# Side-chain swaps in a minibinder against adenylate kinase

The target is an adenylate kinase from the Terrabacteria group, and the binder is an 81-residue minibinder.

Target sequence: MKRIIVIGSPGSGKSTFSRKLNILTNIPLYHLDLIWHKPDKTNVTKEVFDKDLFEILKQDSWIIDGNYQRTLIPRIEACDTVCFFDLPTALCIKGVKKRMGSPRPDMPWVEEELDPIFMEYILNFEKERLPGIYEALKQYPNKNIYIFNNHIESEQFLKNIK

Starting binder sequence: MKKILYLFVFPFKMPDKNPNDTWYVVKAIVNLKDDDPDNEFLKGGRLTFSESYITPSKKLAEKLAEALKEFYEKWFEELDN

Here is the predicted structure of the unmutated complex.
């Protein structure tokens, strides 16, 4: 296990999992949100994002945390392991609300309140995003695919790392 | 009414099981979109739900997927009536 992608909806606990995985394995961790977002709440261009991502993919080992479904297929092709958080939408909303107003290592700013556009993204994730993720995973049955439906399963995965 | 079924069967790893063992997930995602503004139950036009089944048997996973497909296709036809 050398090249891992961590995907799932916001608030599902993937960033916390990714940091724990980094500590246990010493594999370099990259948060896609830190590549996309700037501290002034603007974004880089798609071209800059893609360039930075493909430079990471050339490395021998990495953990890449984030959805960014436009670039999902190249990441699946380059990885050996997929850690996919498929949690109920209600738990994801609870997780996002819990972290409002707190600093996060995976974001360049503190969210003071939940953006209505971002809330709509969370509420529609199962309908609009989830089928595309499953469609992509179906194309790569030879990858080591882990699907977590709860945090007990993701913690068990971390316990089994040696 | 627009009715969409996404149905997936593929191998995956259980974190609390032997990593050399392969498990299979059957995932169904059902999207219903209704254009009828007078239907209070479907007002706003969207009902989405999903279900998952897991098994160590590829054959059972494939049979379950066939059964789910037949069930939802029949149910979609009934919804048009």
């Amino acid at each position: 296990m050398k090249r891992i992608i961590v995907i799932g909806s916001p608030g599902s606990g993937k960033s916390t999992f990714s940091r724990k995985l980094n500590i246990l394995t010493n594999i370099p961790l990259y948060h896609l949100d830190l590549i996309w977002h700037k501290p002034d709440k603007t974004n880089v261009t798609k071209e800059v994002f893609d360039k930075d991502l493909f430079e990471i993919l050339k490395q021998d080992s990495w953990i890449i945390d984030g959805n960014y479904q436009r670039t999902l297929i190249p990441r699946i092709e380059a990885c050996d392991t997929v850690c996919f958080f498929d949690l109920p939408t209600a738990l994801c909303i609870k997780g996002v609300k819990k972290r409002m107003g707190s600093p996060r290592p995976d974001m360049p700013w503190v969210e003071e309140e939940l953006d209505p556009i971002f809330m709509e993204y969370i509420l529609n994730f199962e309908k609009e995003r989830l089928p595309g993720i499953y469609e992509a995973l179906k194309q790569y049955p030879n990858k080591n695919i882990y699907i977590f439906n709860n945090h007990i399963e993701s913690e068990q995965f971390l316990k089994n790392i040696k | 009414m627009k009715k969409i079924l996404y149905l997936f069967v593929f191998p995956f790893k259980m974190p609390d099981k032997n990593p050399n063992d392969t498990w299979y997930v059957v995932k169904a995602i059902v999207n219903l979109k209704d254009d009828d503004p007078d239907n209070e139950f479907l007002k706003g036009g969207r009902l989405t739900f999903s279900e998952s089944y897991i098994t160590p048997s590829k054959k059972l996973a494939e049979k379950l997927a066939e059964a789910l497909k037949e069930f939802y296709e029949k149910w979609f036809e009934e919804l048009d009536n």

The site combines a target helix, running through Glu126, Lys127, Leu130, Pro131, Tyr134 and Lys138, with a target strand from Asn144 to Phe148. Around them lie the target's loop residues Asp86, Pro141 and Asn149 and a second helix bearing Gln156 and Asn160. The binder meets this mixed hydrophobic and polar surface with three strands and a loop.

Every structure and outcome here comes from a computational prediction, not from an assay. Each variant makes one swap in the binder and is compared with the parent sequence, the best design up to that point.

## 1. Asp16Gly

Asp16Gly, in the loop after the binder's first strand, scores about level with the parent sequence. Aspartate rests against target Gln156, whereas glycine only grazes target Gln156 and Asn160. The backbone hydrogen bond from binder Pro15 to target Asn160 disappears, as does the contact of binder Phe10 with target Lys138. These interactions seem to matter little, and Asp16 stays.

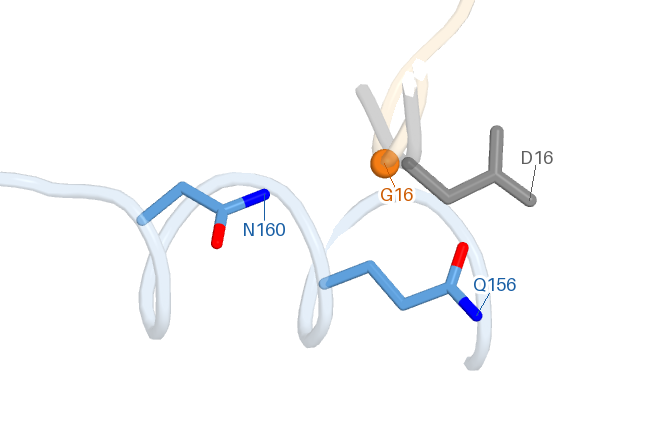
Asp16Gly beside target Gln156 and Asn160, with the old side chain in gray, the new residue in orange and target residues in blue. Here and below, any dashes link polar atoms that lie close in one sampled model; the discussion ignores those that don't recur across predictions.

## 2. Phe49Met

With Phe49Met, in the third strand, predicted affinity is essentially unchanged. The ring only brushes target Glu126, and the flexible methionine makes no lasting contact. Binder Ser50 settles against target Glu126 while binder Phe10 loses target Lys138. Position 49 appears peripheral, and the swap is not kept.

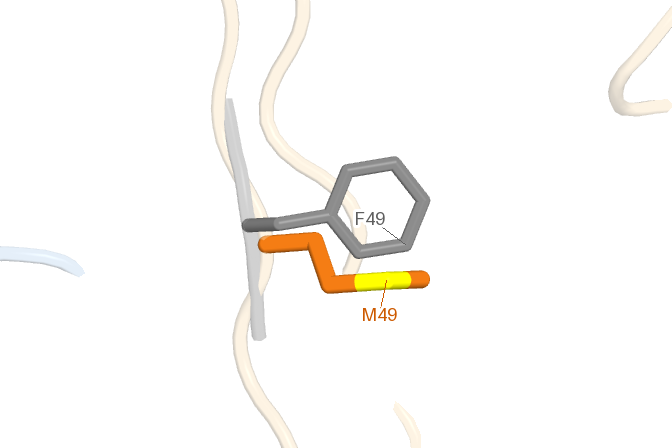
Phe49Met, with no target residue near enough to draw.

## 3. Ile54Tyr

Ile54Tyr, also in the third strand, scores far above the parent sequence. Isoleucine has no stable contact with the target, but tyrosine lies against target Asn149 and hydrogen bonds to it. A long aromatic side chain with a polar tip plausibly bridges a gap that isoleucine cannot.

Other shifts may contribute: binder Val25 now meets target Ile147 and binder Asn31 meets target Lys127, although binder Pro15 loses target Phe157. Tyr54 is carried forward.

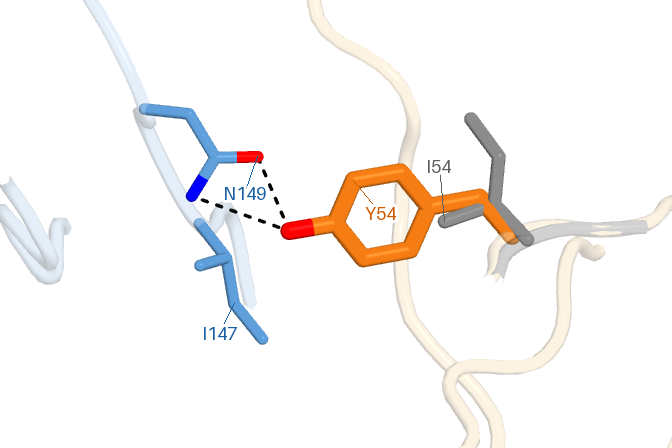
Ile54Tyr with target Ile147 and Asn149.

## 4. Lys27Ile

For Lys27Ile, in the second strand, computed binding goes down sharply. Lysine forms a salt bridge with target Asp86 and leans on target Tyr134, roles suited to its charged tip and long hydrocarbon stem. With isoleucine, the binder cannot be placed reliably, so its new contacts are unknown. Losing the salt bridge is a likely cause, though the swap changes shape as well as charge. Lys27 is retained.

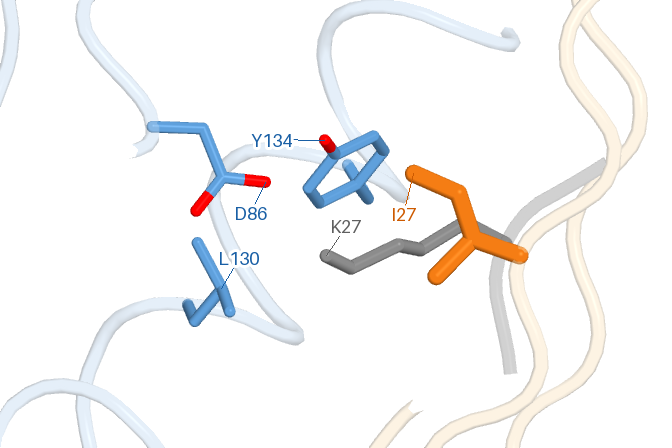
Lys27Ile laid onto the parent's pose, with target Asp86, Leu130 and Tyr134.

## 5. Lys33Glu

The second-strand swap Lys33Glu is computed to be favorable. Lysine has no persistent partner on the target, and glutamate comes just within reach of target Lys127. So light a contact explains little alone, but charges act at a distance, and a negative group probably suits the neighborhood of that lysine better than a positive one. Glu33 joins the parent sequence.

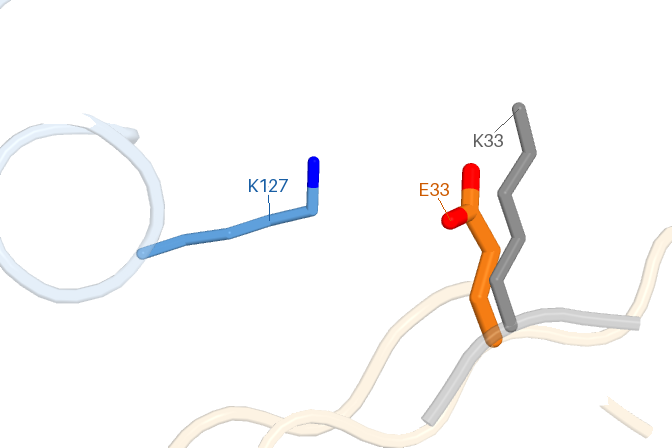
Lys33Glu with target Lys127.

## 6. Phe10Met

Phe10Met, in the first strand, leaves computed binding about where it was. Phenylalanine spans the target's helix and strand, touching Tyr134, Leu137, Lys138, Ile145 and Ile147. Methionine keeps all of these but Ile147, and binder Ser50 draws against target Glu126. A flexible hydrophobic chain apparently substitutes for the ring without improving on it, so Phe10 remains.

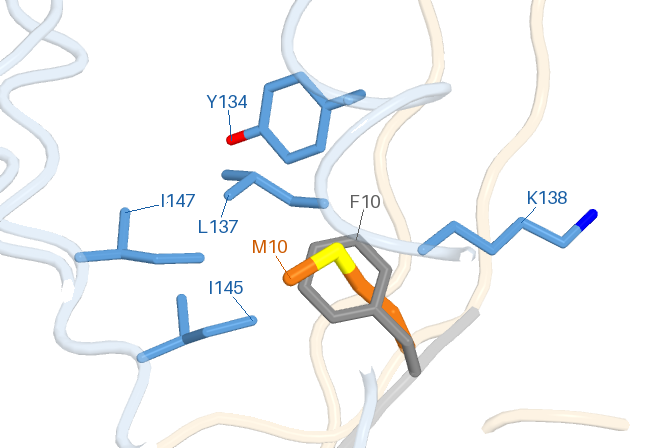
Phe10Met among target Tyr134, Leu137, Lys138, Ile145 and Ile147.

## 7. Lys13Phe

The calculation disfavors Lys13Phe, a swap in the loop after the first strand. Both residues make a backbone-to-backbone hydrogen bond with target Ile145 and lie against target Tyr146, and phenylalanine adds contact with target Asn144. The contacts do not explain the decline, a reminder that touching more of the target need not raise predicted affinity. The parent sequence keeps Lys13.

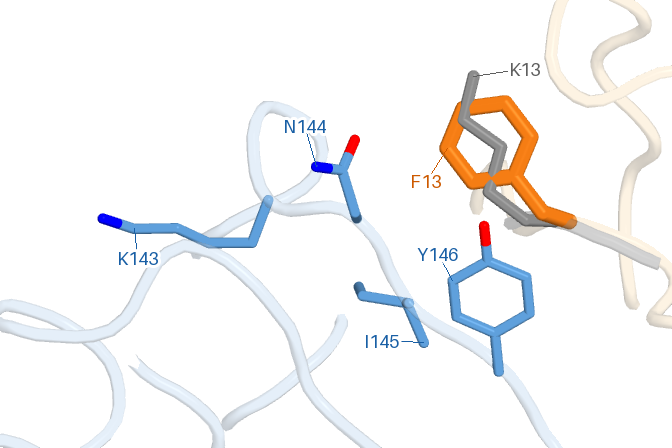
Lys13Phe with target Lys143, Asn144, Ile145 and Tyr146.

## 8. Phe10Leu

Phe10Leu is computed to be roughly neutral. Leucine holds on to Tyr134, Leu137 and Lys138 of the target helix but, being smaller, no longer reaches Ile145 and Ile147 of the target strand. This suggests that reaching the strand from this position is optional. The swap is not adopted.

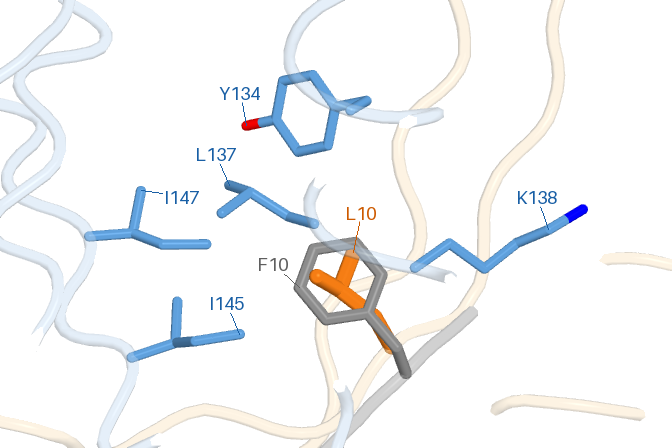
Phe10Leu among target Tyr134, Leu137, Lys138, Ile145 and Ile147.

## 9. Tyr6His

In the first strand, Tyr6His scores about the same as the parent sequence. Either side chain sits against target Pro131. Flat aromatic rings often pair well with proline, and the smaller, more polar histidine ring seems sufficient here. Tyr6 stays.

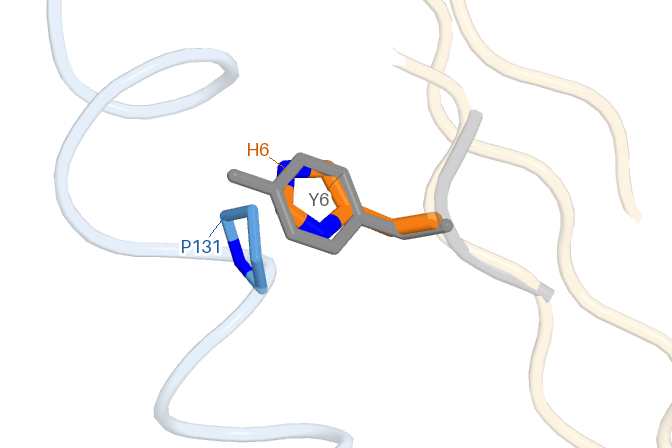
Tyr6His with target Pro131.

## 10. Asp16Gly

Made in a parent sequence that now carries Tyr54 and Glu33, Asp16Gly again has little effect on predicted affinity. Here aspartate only skims target Gln156, and glycine is similarly loose against target Gln156 and Asn160. Binder Pro15 once more loses its backbone hydrogen bond to target Asn160, strengthening the inference that this bond is dispensable. The parent sequence is unchanged.

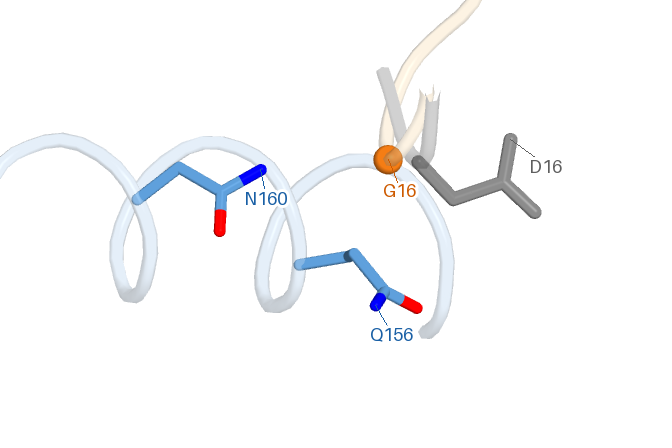
Asp16Gly with target Gln156 and Asn160.

## 11. Ser50Tyr

Predicted affinity is lower with Ser50Tyr, in the third strand. Serine hydrogen bonds to target Glu126 through both its backbone and its hydroxyl, whereas tyrosine merely rests against that residue. Tyrosine also has a hydroxyl, but carries it much farther from the backbone, probably too far to serve the same carboxylate. Ser50 is retained.

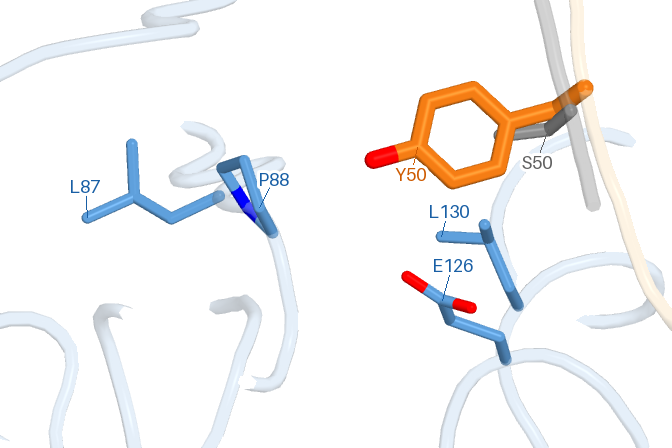
Ser50Tyr with target Leu87, Pro88, Glu126 and Leu130.

## 12. Tyr54Leu

Tyr54Leu scores far below the parent sequence. The hydrogen bond to target Asn149 is lost, and leucine makes only glancing contact there. A new contact between binder Phe8 and target Lys138 does not make up the difference. Both isoleucine and leucine fare much worse than tyrosine, so hydrophobicity alone seems insufficient, although neither comparison separates the ring's role from the hydroxyl's. Tyr54 stays.

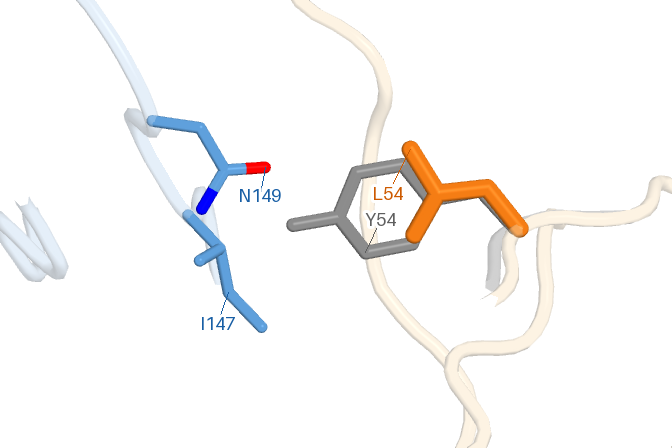
Tyr54Leu with target Ile147 and Asn149.

## 13. Phe12Val

With Phe12Val, at the end of the first strand, computed binding goes up. Both side chains nestle against target Ile145 and Ile147, so the contacts offer no clear reason. Valine is branched near the backbone and well suited to strands, and it may fit against these isoleucines with less crowding than a ring. Val12 is carried forward.

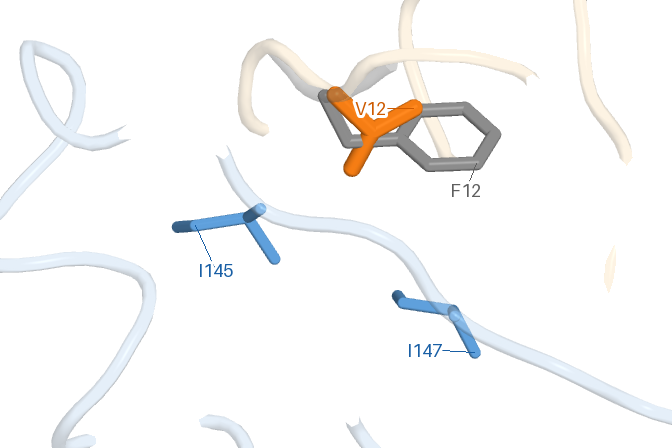
Phe12Val with target Ile145 and Ile147.

## 14. Pro56Lys

The calculation is largely indifferent to Pro56Lys, in the loop after the third strand. Neither residue engages the target consistently, which may be why trading a rigid ring for a flexible, charged chain matters so little. Binder Pro15 gains contact with target Tyr146 to no evident benefit, and Pro56 remains.

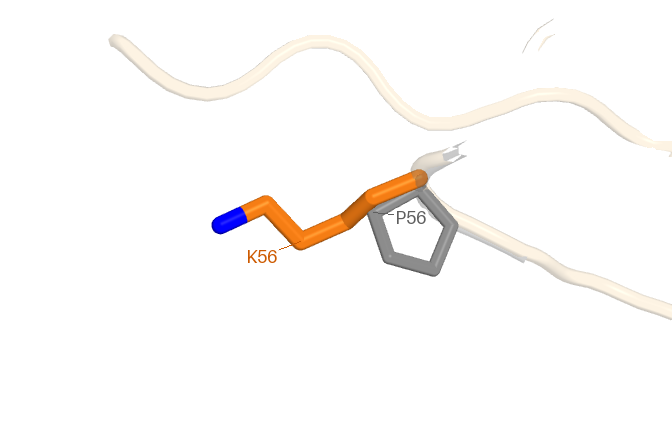
Pro56Lys, with no target residue near enough to draw.

## 15. Phe10Ile

Phe10Ile scores on a par with the parent sequence. Like leucine, isoleucine keeps target Tyr134, Leu137 and Lys138 and gives up target Ile145 and Ile147. Binder Val25 also loses target Ile147. Every residue tried at position 10 is hydrophobic and covers the same stretch of helix, which may explain their similar results. Phe10 stays.

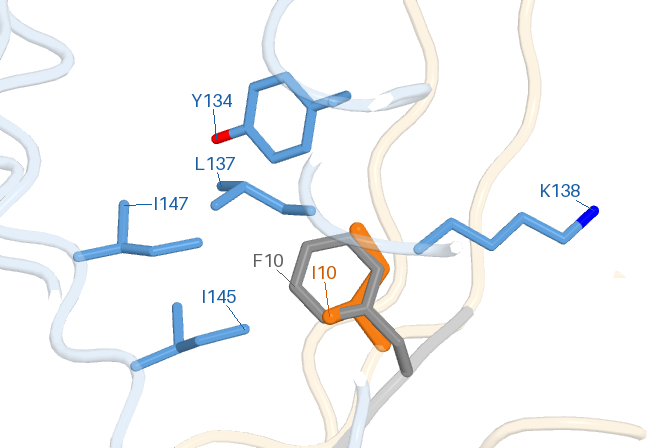
Phe10Ile among target Tyr134, Leu137, Lys138, Ile145 and Ile147.

## 16. Ile29Tyr

Ile29Tyr, in the second strand, is computed to be unfavorable. Isoleucine sits on the hydrophobic target pair Leu130 and Pro131. Tyrosine keeps Pro131 but leaves Leu130, instead touching target Glu126 and Lys127 and hydrogen bonding to their backbone. Meanwhile binder Ser50 loses its backbone hydrogen bond to target Glu126. The new polar contacts apparently fail to repay what the larger ring disturbs, and Ile29 is retained.

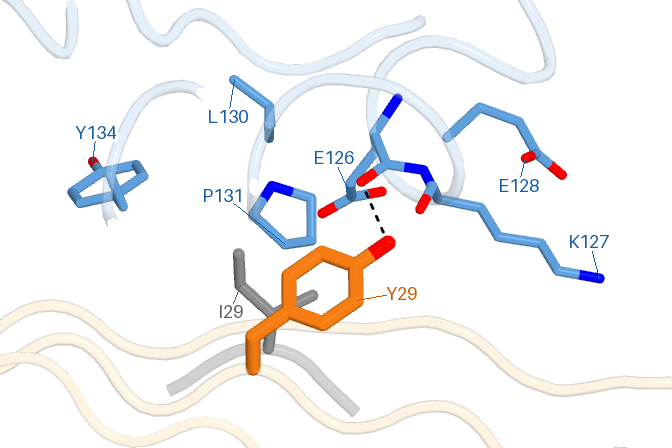
Ile29Tyr with target Glu126, Lys127, Glu128, Leu130, Pro131 and Tyr134.

## What this target wants from a binder

The best design of the series combines Ile54Tyr, Lys33Glu and Phe12Val. It scores far above the starting sequence, and its interface is predicted with confidence.

Final binder sequence: MKKILYLFVFPVKMPDKNPNDTWYVVKAIVNLEDDDPDNEFLKGGRLTFSESYYTPSKKLAEKLAEALKEFYEKWFEELDN

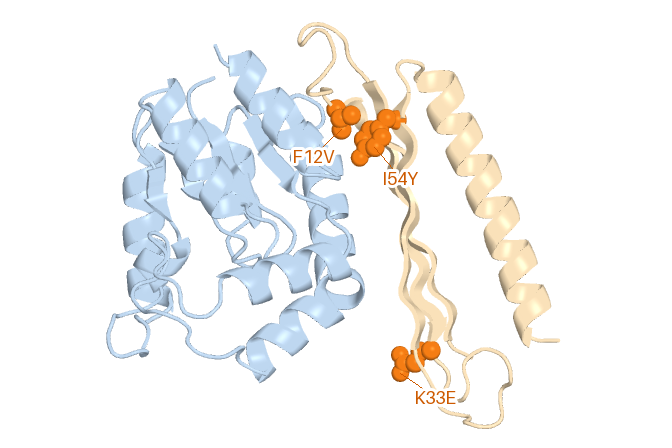
The whole final complex, with the target in pale blue, the binder in pale orange and the side chains that differ from the start as orange spheres.

Among the positions tested, the predictions depend most on binder Tyr54, which hydrogen bonds to target Asn149, and binder Lys27, which pairs with target Asp86 and leans on target Tyr134. Aliphatic residues tried at either position carry a large computed penalty.

Along the target helix, the predictions favor a small hydrogen-bonding serine at binder position 50 for target Glu126, and a compact hydrophobic isoleucine at 29 for target Leu130 and Pro131. They also prefer negative to positive charge at 33, where glutamate forms a salt bridge with target Lys127 in the final model. Along the target strand, they favor valine over phenylalanine at binder position 12, and lysine over phenylalanine at 13, whose backbone pairs with target Ile145.

Binder position 10 accepts several hydrophobic side chains, and the swaps tried at 6, 16, 49 and 56 make little difference. What the predictions discourage is aromatic bulk at 12, 13, 29 and 50, and above all giving up the long, polar-tipped side chains at 27 and 54.